Side-chain substitutions in a minibinder against aspartate carbamoyltransferase

Target, aspartate carbamoyltransferase from Pseudomonadota: MSQTTHVFERTPDGGVQKVVLKDGADPAQLRLVRQHLQDIGDQFAKGDFSGPETIHGHDMPGLEALRQAKPGEMSVKYADLQNGAQLQFIASRPELIHALHSWIGAQLGDHGKDAVEGHSAHHHSMH

Starting minibinder: SEEEKRREKLKRFLEEMYRRYADEAENLSDAEFENFLYLLMEIFGGAGNPVMRELIREAVEEHRKRKKR

In silico complex, binder last:
């Protein structure tokens, strides 16, 4: 049984990934989730998406464009949640926003039961 | 086989991830260590993968042997 719920949302300027502990009471688990998501956020901000590629395979939609983002074109902001943590992706160019939406859509499709779509999402991106 | 290569790649990734946090992992009980590994893999969406679940169970057994107590 999964101990976390993942929430993926597409936003007009990027996207949000939230990781929320289901029972929320364990300070050690909460600290580890926060530490790990901060580190992952730093990796994503540098264009390092090797974690998702290893788990899901090489060809996740959108990741190649995200890895090519120039400094300042994409930011990844970490924030604590009461019972978890989140990463907010903001991109300055439509191509990168589209890449984030495609990547989020692939994660939702690939993870189904382990992830939920946030209510700000419109639907899958068109190809 | 391709399946064995992917299993080995996933195993190395799991080991590298927990090695990154090894100082904290040495103080965890067996149950806490298992939850720690699940949390790490859930962030990447890998906790539903049966191969990854098996690898996590194997890592917990190795952790138990290393602690001795």

The site is largely helical. The binder's second helix runs from the target's N-terminus along Leu32, Val33, His36 and Ile40, while its first reaches the target's Thr54 and Ile55. All structures and outcomes here are computed by comparing predicted interfaces, not measured. Substitutions are always in the binder.

1. Asparagine 35 to phenylalanine, phenylalanine 36 to tyrosine, tyrosine 38 to phenylalanine and leucine 39 to histidine together appear to impair predicted binding. The binder can no longer be placed reliably. Leu39 originally lies against the target's Gln29 and Val33, where polar histidine may fit poorly, but no substitution is isolated.

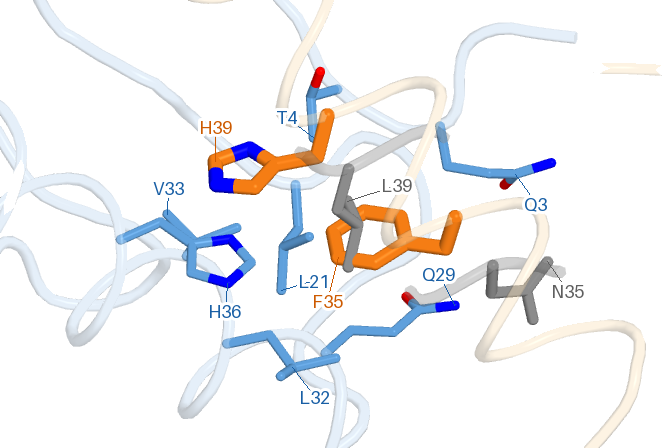
Asparagine 35 to phenylalanine and leucine 39 to histidine near target Gln3, Gln29 and Val33, with old side chains gray, new ones orange and target residues blue. Here and below, any dashes link polar atoms that lie close in one sampled model; the description keeps to bonds found in a majority of the models.

2. Phenylalanine 13 to leucine is compared with the best design so far, and predicted binding is about equivalent. Leucine gives up the target's Gly51 but keeps Thr54 and Ile55, so the ring seems dispensable. The starting design stays.

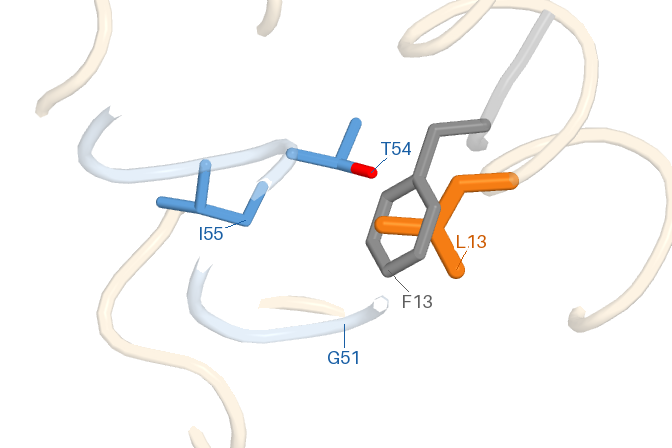
Phenylalanine 13 to leucine, with target Gly51, Thr54 and Ile55.

3. This step changes arginine 20 to threonine, asparagine 35 to tyrosine and glycine 46 to leucine. The predicted hold is far looser, with no dependable placement. Threonine cannot reproduce Arg20's salt bridge to the target's Asp39, though added bulk at the other positions could also be responsible.

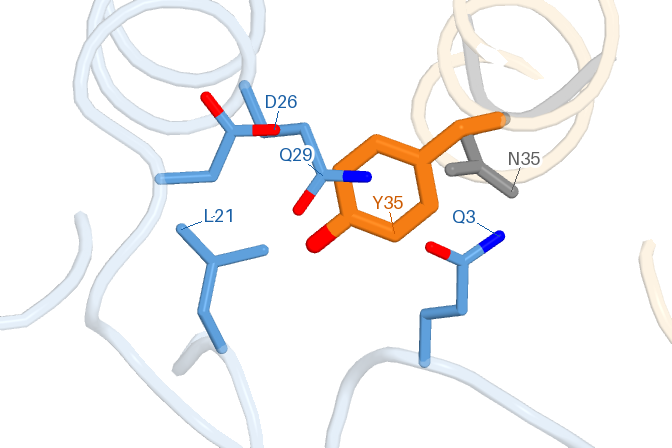
Asparagine 35 to tyrosine, overlaid on the earlier design's pose, near target Gln3, Leu21, Asp26 and Gln29.

4. Modeled next are phenylalanine 36 to methionine and isoleucine 43 to valine, which appear to enhance binding. Met36 still meets the target's Leu32. Val43 keeps the target's His36 and Ile40 but drops Leu37 and a backbone hydrogen bond to Gln17. Binder Tyr21 gains contact with target Gln35 and a bond to the His36 backbone, so slimmer side chains may let the helices settle better. Both carry forward.

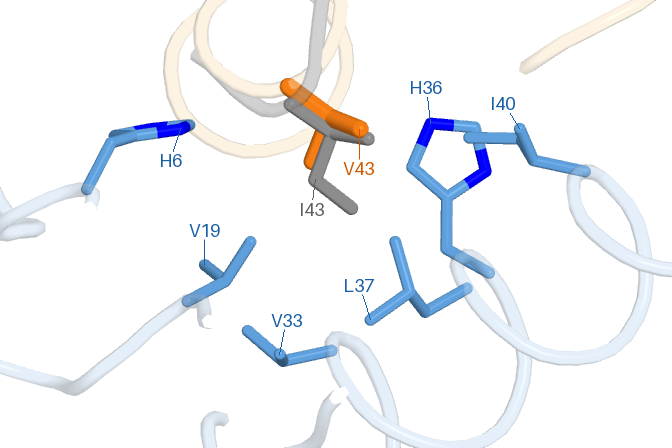
Isoleucine 43 to valine, with target His36, Leu37 and Ile40.

5. The variant with arginine 6 to lysine, glutamate 24 to methionine, leucine 39 to methionine and glutamate 42 to glycine is predicted to bind better. Met24 rests against the target's Arg31, Leu32 and Gln35, where glutamate only grazed, and Met39 reaches target Thr4 and His36 while keeping Leu32 and Val33. This nonpolar coverage plausibly outweighs the hydrogen bonds lost from Arg6 to the target's Thr54 and Ile55, and from Glu42 to its N-terminal stretch. All four are kept.

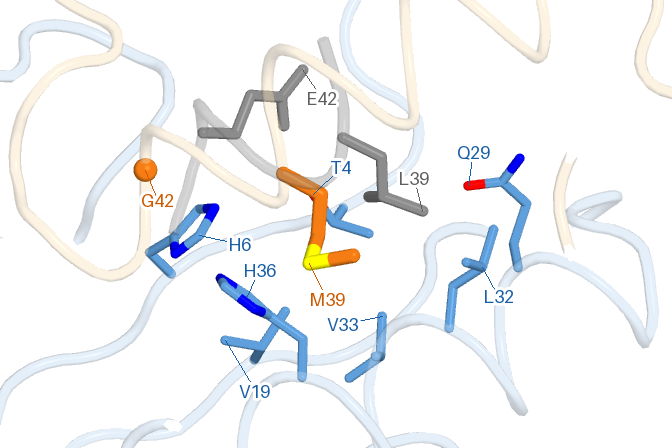
Leucine 39 to methionine and glutamate 42 to glycine, near target Thr4, His6, Leu32, Val33 and His36.

6. With asparagine 35 to aspartate and phenylalanine 44 to leucine, the predicted hold is neither tighter nor looser. Asp35 adds a hydrogen bond to the target's Gln3 backbone. Leu44 keeps target Ile40 and Pro52, trading His36, Gly51 and a backbone bond to His56 for Phe44 and Ile55. The exchange looks even, and neither is kept.

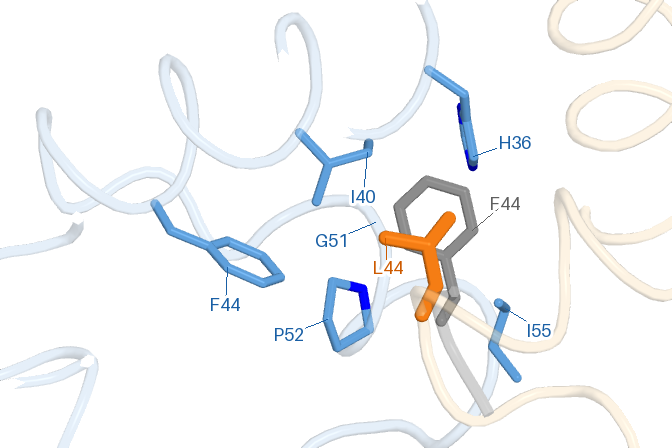
Phenylalanine 44 to leucine, with target Ile40, Phe44, Pro52 and Ile55.

7. Arginine 20 to phenylalanine, glutamate 32 to glutamine, leucine 40 to arginine and glycine 45 to alanine appear to impair modeled binding severely, leaving the binder's position uncertain. Arginine puts a charge where Leu40 lay against the target's His36. Alanine might also strain the loop where Gly45's backbone bonded to target His56 and His111.

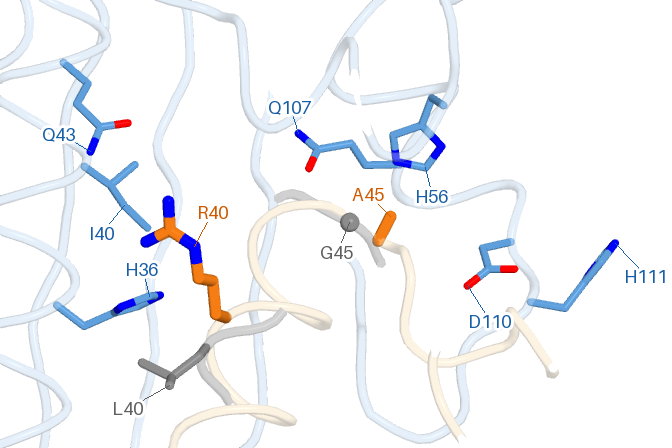
Glycine 45 to alanine and leucine 40 to arginine, near target His36, His56 and His111.

8. Asparagine 35 to aspartate, now alone, is judged about equivalent in predicted binding and is not kept. It still touches the target's Gln3 but loses Ser2, and the hydrogen bond from step 6 is absent. A negative charge seems to add little here.

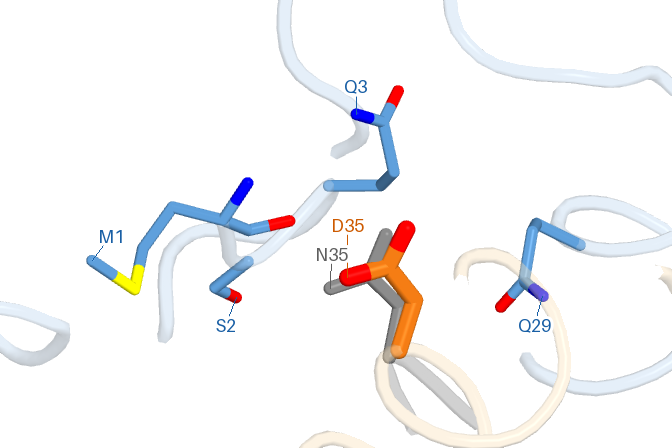
Asparagine 35 to aspartate, with target Ser2 and Gln3.

9. The substitutions are leucine 10 to phenylalanine, methionine 24 to serine, glutamate 32 to tyrosine and phenylalanine 44 to leucine. The predicted hold is much looser, and no trustworthy complex emerges. Leu44 was tolerated in step 6, so suspicion falls on the others. Serine is too short to cover the target's Leu32 as Met24 did, and a ring at 10 may crowd target Thr54 and Ile55.

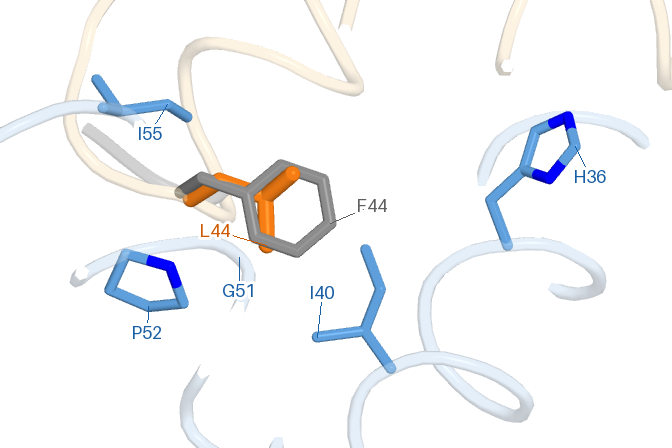
Phenylalanine 44 to leucine, near target His36, Ile40, Pro52 and Ile55.

10. Methionine 41 to arginine, modeled alone, appears to impair binding greatly. Met41 only brushes the target's Ile55, and arginine finds no stable partner. Binder Lys9 loses target Thr54 and binder Met39 loses Thr4, though other contacts form. This hardly explains so large a drop; perhaps methionine supports the binder's own fold.

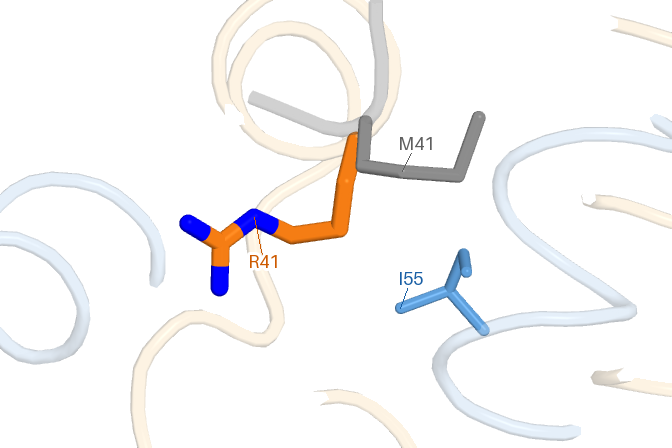
Methionine 41 to arginine, with target Ile55.

11. The variant with arginine 20 to tyrosine, leucine 40 to phenylalanine and arginine 53 to asparagine is predicted to bind worse. Phe40 meets the target's His36 just as leucine did, and the other two positions make little or no contact before or after. Binder Tyr21 loses target Leu32, possibly nudged by a new ring, but the cause is unclear.

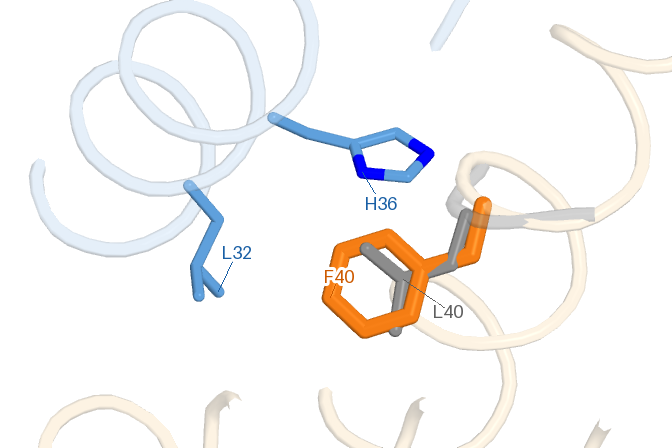
Leucine 40 to phenylalanine, with target Leu32 and His36.

12. With leucine 28 to valine, methionine 36 to histidine and valine 43 to glutamine, the predicted hold is far looser. Yet His36 of the binder adds the target's Gln29 to Leu32, and Gln43 bonds to target Gln17 and reaches Val19. Burying polar groups against the target's Leu32, Leu37 and Ile40 probably costs more in lost hydration than those contacts repay.

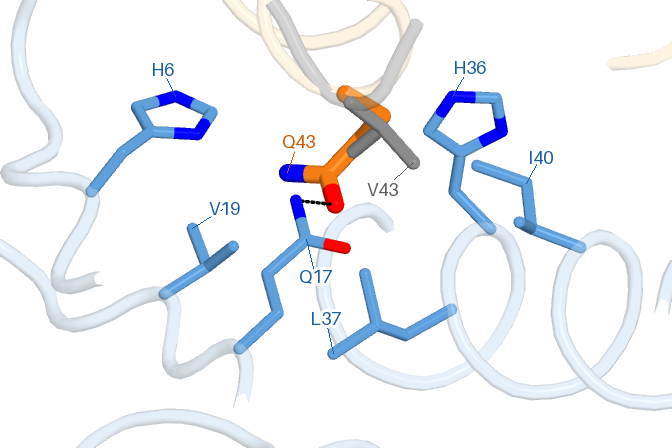
Valine 43 to glutamine, with target Gln17, Val19, Leu37 and Ile40.

13. Lysine 9 to arginine, leucine 10 to tyrosine, leucine 40 to alanine and alanine 47 to proline appear to weaken modeled binding sharply. Arg9 and Tyr10 gain hydrogen bonds to the target backbone at Thr54 and Ile55, and Pro47 touches target His111. However, binder Phe13 loses target Gly51 and binder Phe44 loses His36. Ala40 still meets the target's His36, with much less nonpolar surface, which may contribute.

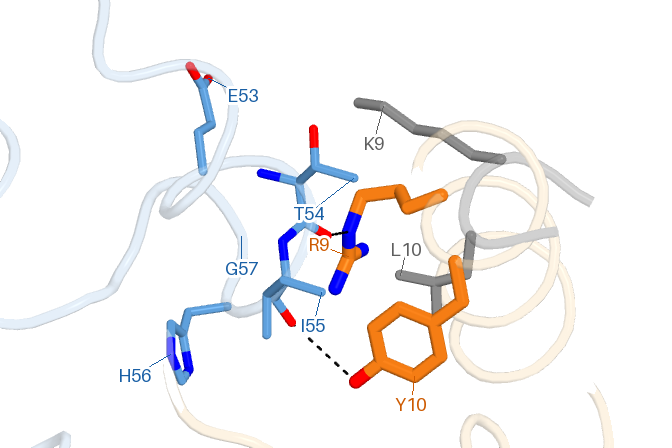
Lysine 9 to arginine and leucine 10 to tyrosine, near target Thr54 and Ile55.

14. Alanine 25 to methionine is set against the best design so far, and its predicted binding is better. Alanine had no lasting target contact, whereas methionine reaches Leu32, already flanked by the binder's Met24, Met36 and Met39. Enclosing that leucine more fully is the likely benefit. Met25 carries forward.

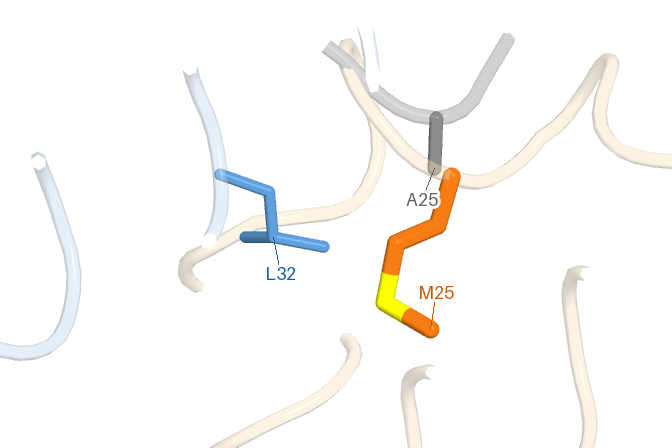
Alanine 25 to methionine, with target Leu32.

15. This step combines phenylalanine 13 to leucine, asparagine 35 to serine and phenylalanine 44 to leucine. The predicted hold is tighter. Ser35 hydrogen-bonds to the target's Gln3 backbone, Leu13 keeps target Thr54 and Ile55, and Leu44 gains Ile55 while leaving His36 and His56. Neither leucine brought a gain earlier, so the serine or the combination may be responsible. All three are kept.

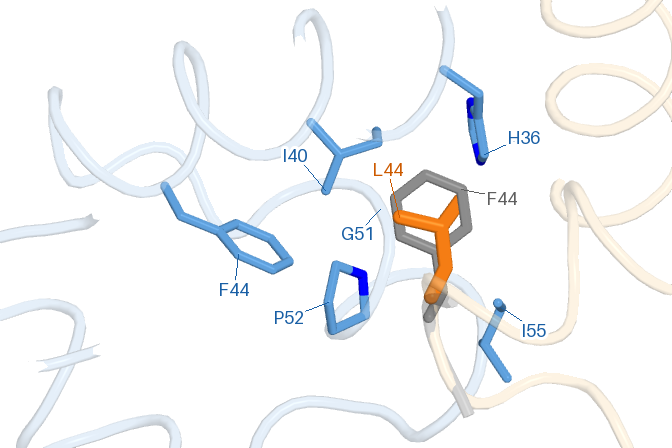
Phenylalanine 44 to leucine, with target Ile40, Gly51, Pro52 and Ile55.

16. Methionine 17 to histidine and lysine 68 to alanine appear to leave predicted binding essentially unaffected, and are not kept. Position 17 only skims the target's His36 either way, with histidine also brushing Ile40. Position 68, on the third helix, has no regular target contact.

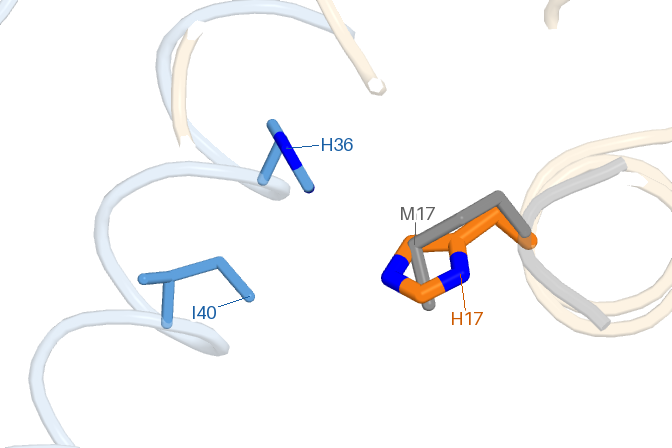
Methionine 17 to histidine, with target His36 and Ile40.

17. The variant with tyrosine 21 to phenylalanine and glutamate 32 to alanine is judged worse in predicted binding. Phe21 still lies against the target's Leu32 and His36, but without the hydroxyl it loses hydrogen bonds to His36 and Asp39. Binder Met24 also loses target Arg31 and Gln35. These losses seem to outweigh any relief from removing Glu32's negative charge near the target's Asp26.

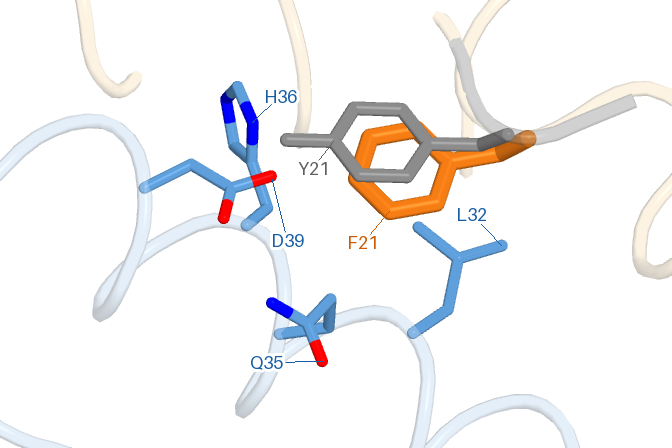
Tyrosine 21 to phenylalanine, with target Leu32, Gln35, His36 and Asp39.

The best design overall comes from step 15 and includes the substitutions of steps 4, 5 and 14. It is predicted to bind far better than the start, with a confidently modeled interface.

Final minibinder: SEEEKKREKLKRLLEEMYRRYADMMENLSDAEFESMLYMLMGVLGGAGNPVMRELIREAVEEHRKRKKR

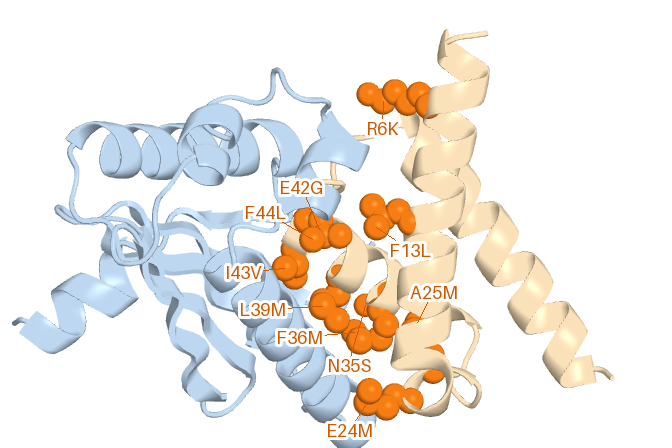
The final complex, target pale blue and binder pale orange, with side chains that differ from the start as orange spheres.

For this target, the predictions favor flexible nonpolar side chains around its Leu32, supplied by methionines at binder positions 24, 25, 36 and 39. They favor aliphatic residues along the rest of the site: Leu40 and Val43 against the target's His36, and Leu10, Leu13 and Leu44 around its Ile55. The favored polar groups are Tyr21's hydroxyl, bonding to target His36 and Asp39, and a small side chain such as Ser35 beside target Gln3. Gly45 is worth retaining for its backbone bond to target His56.

The clearest thing to avoid is arginine at binder position 41. Polar replacements at 36, 39, 40 and 43 and aromatic rings at 10, 20 and 35 also look unfavorable, though they were only tried alongside other substitutions. Extra hydrogen bonds do not reliably improve predicted binding when they come at the expense of nonpolar fit.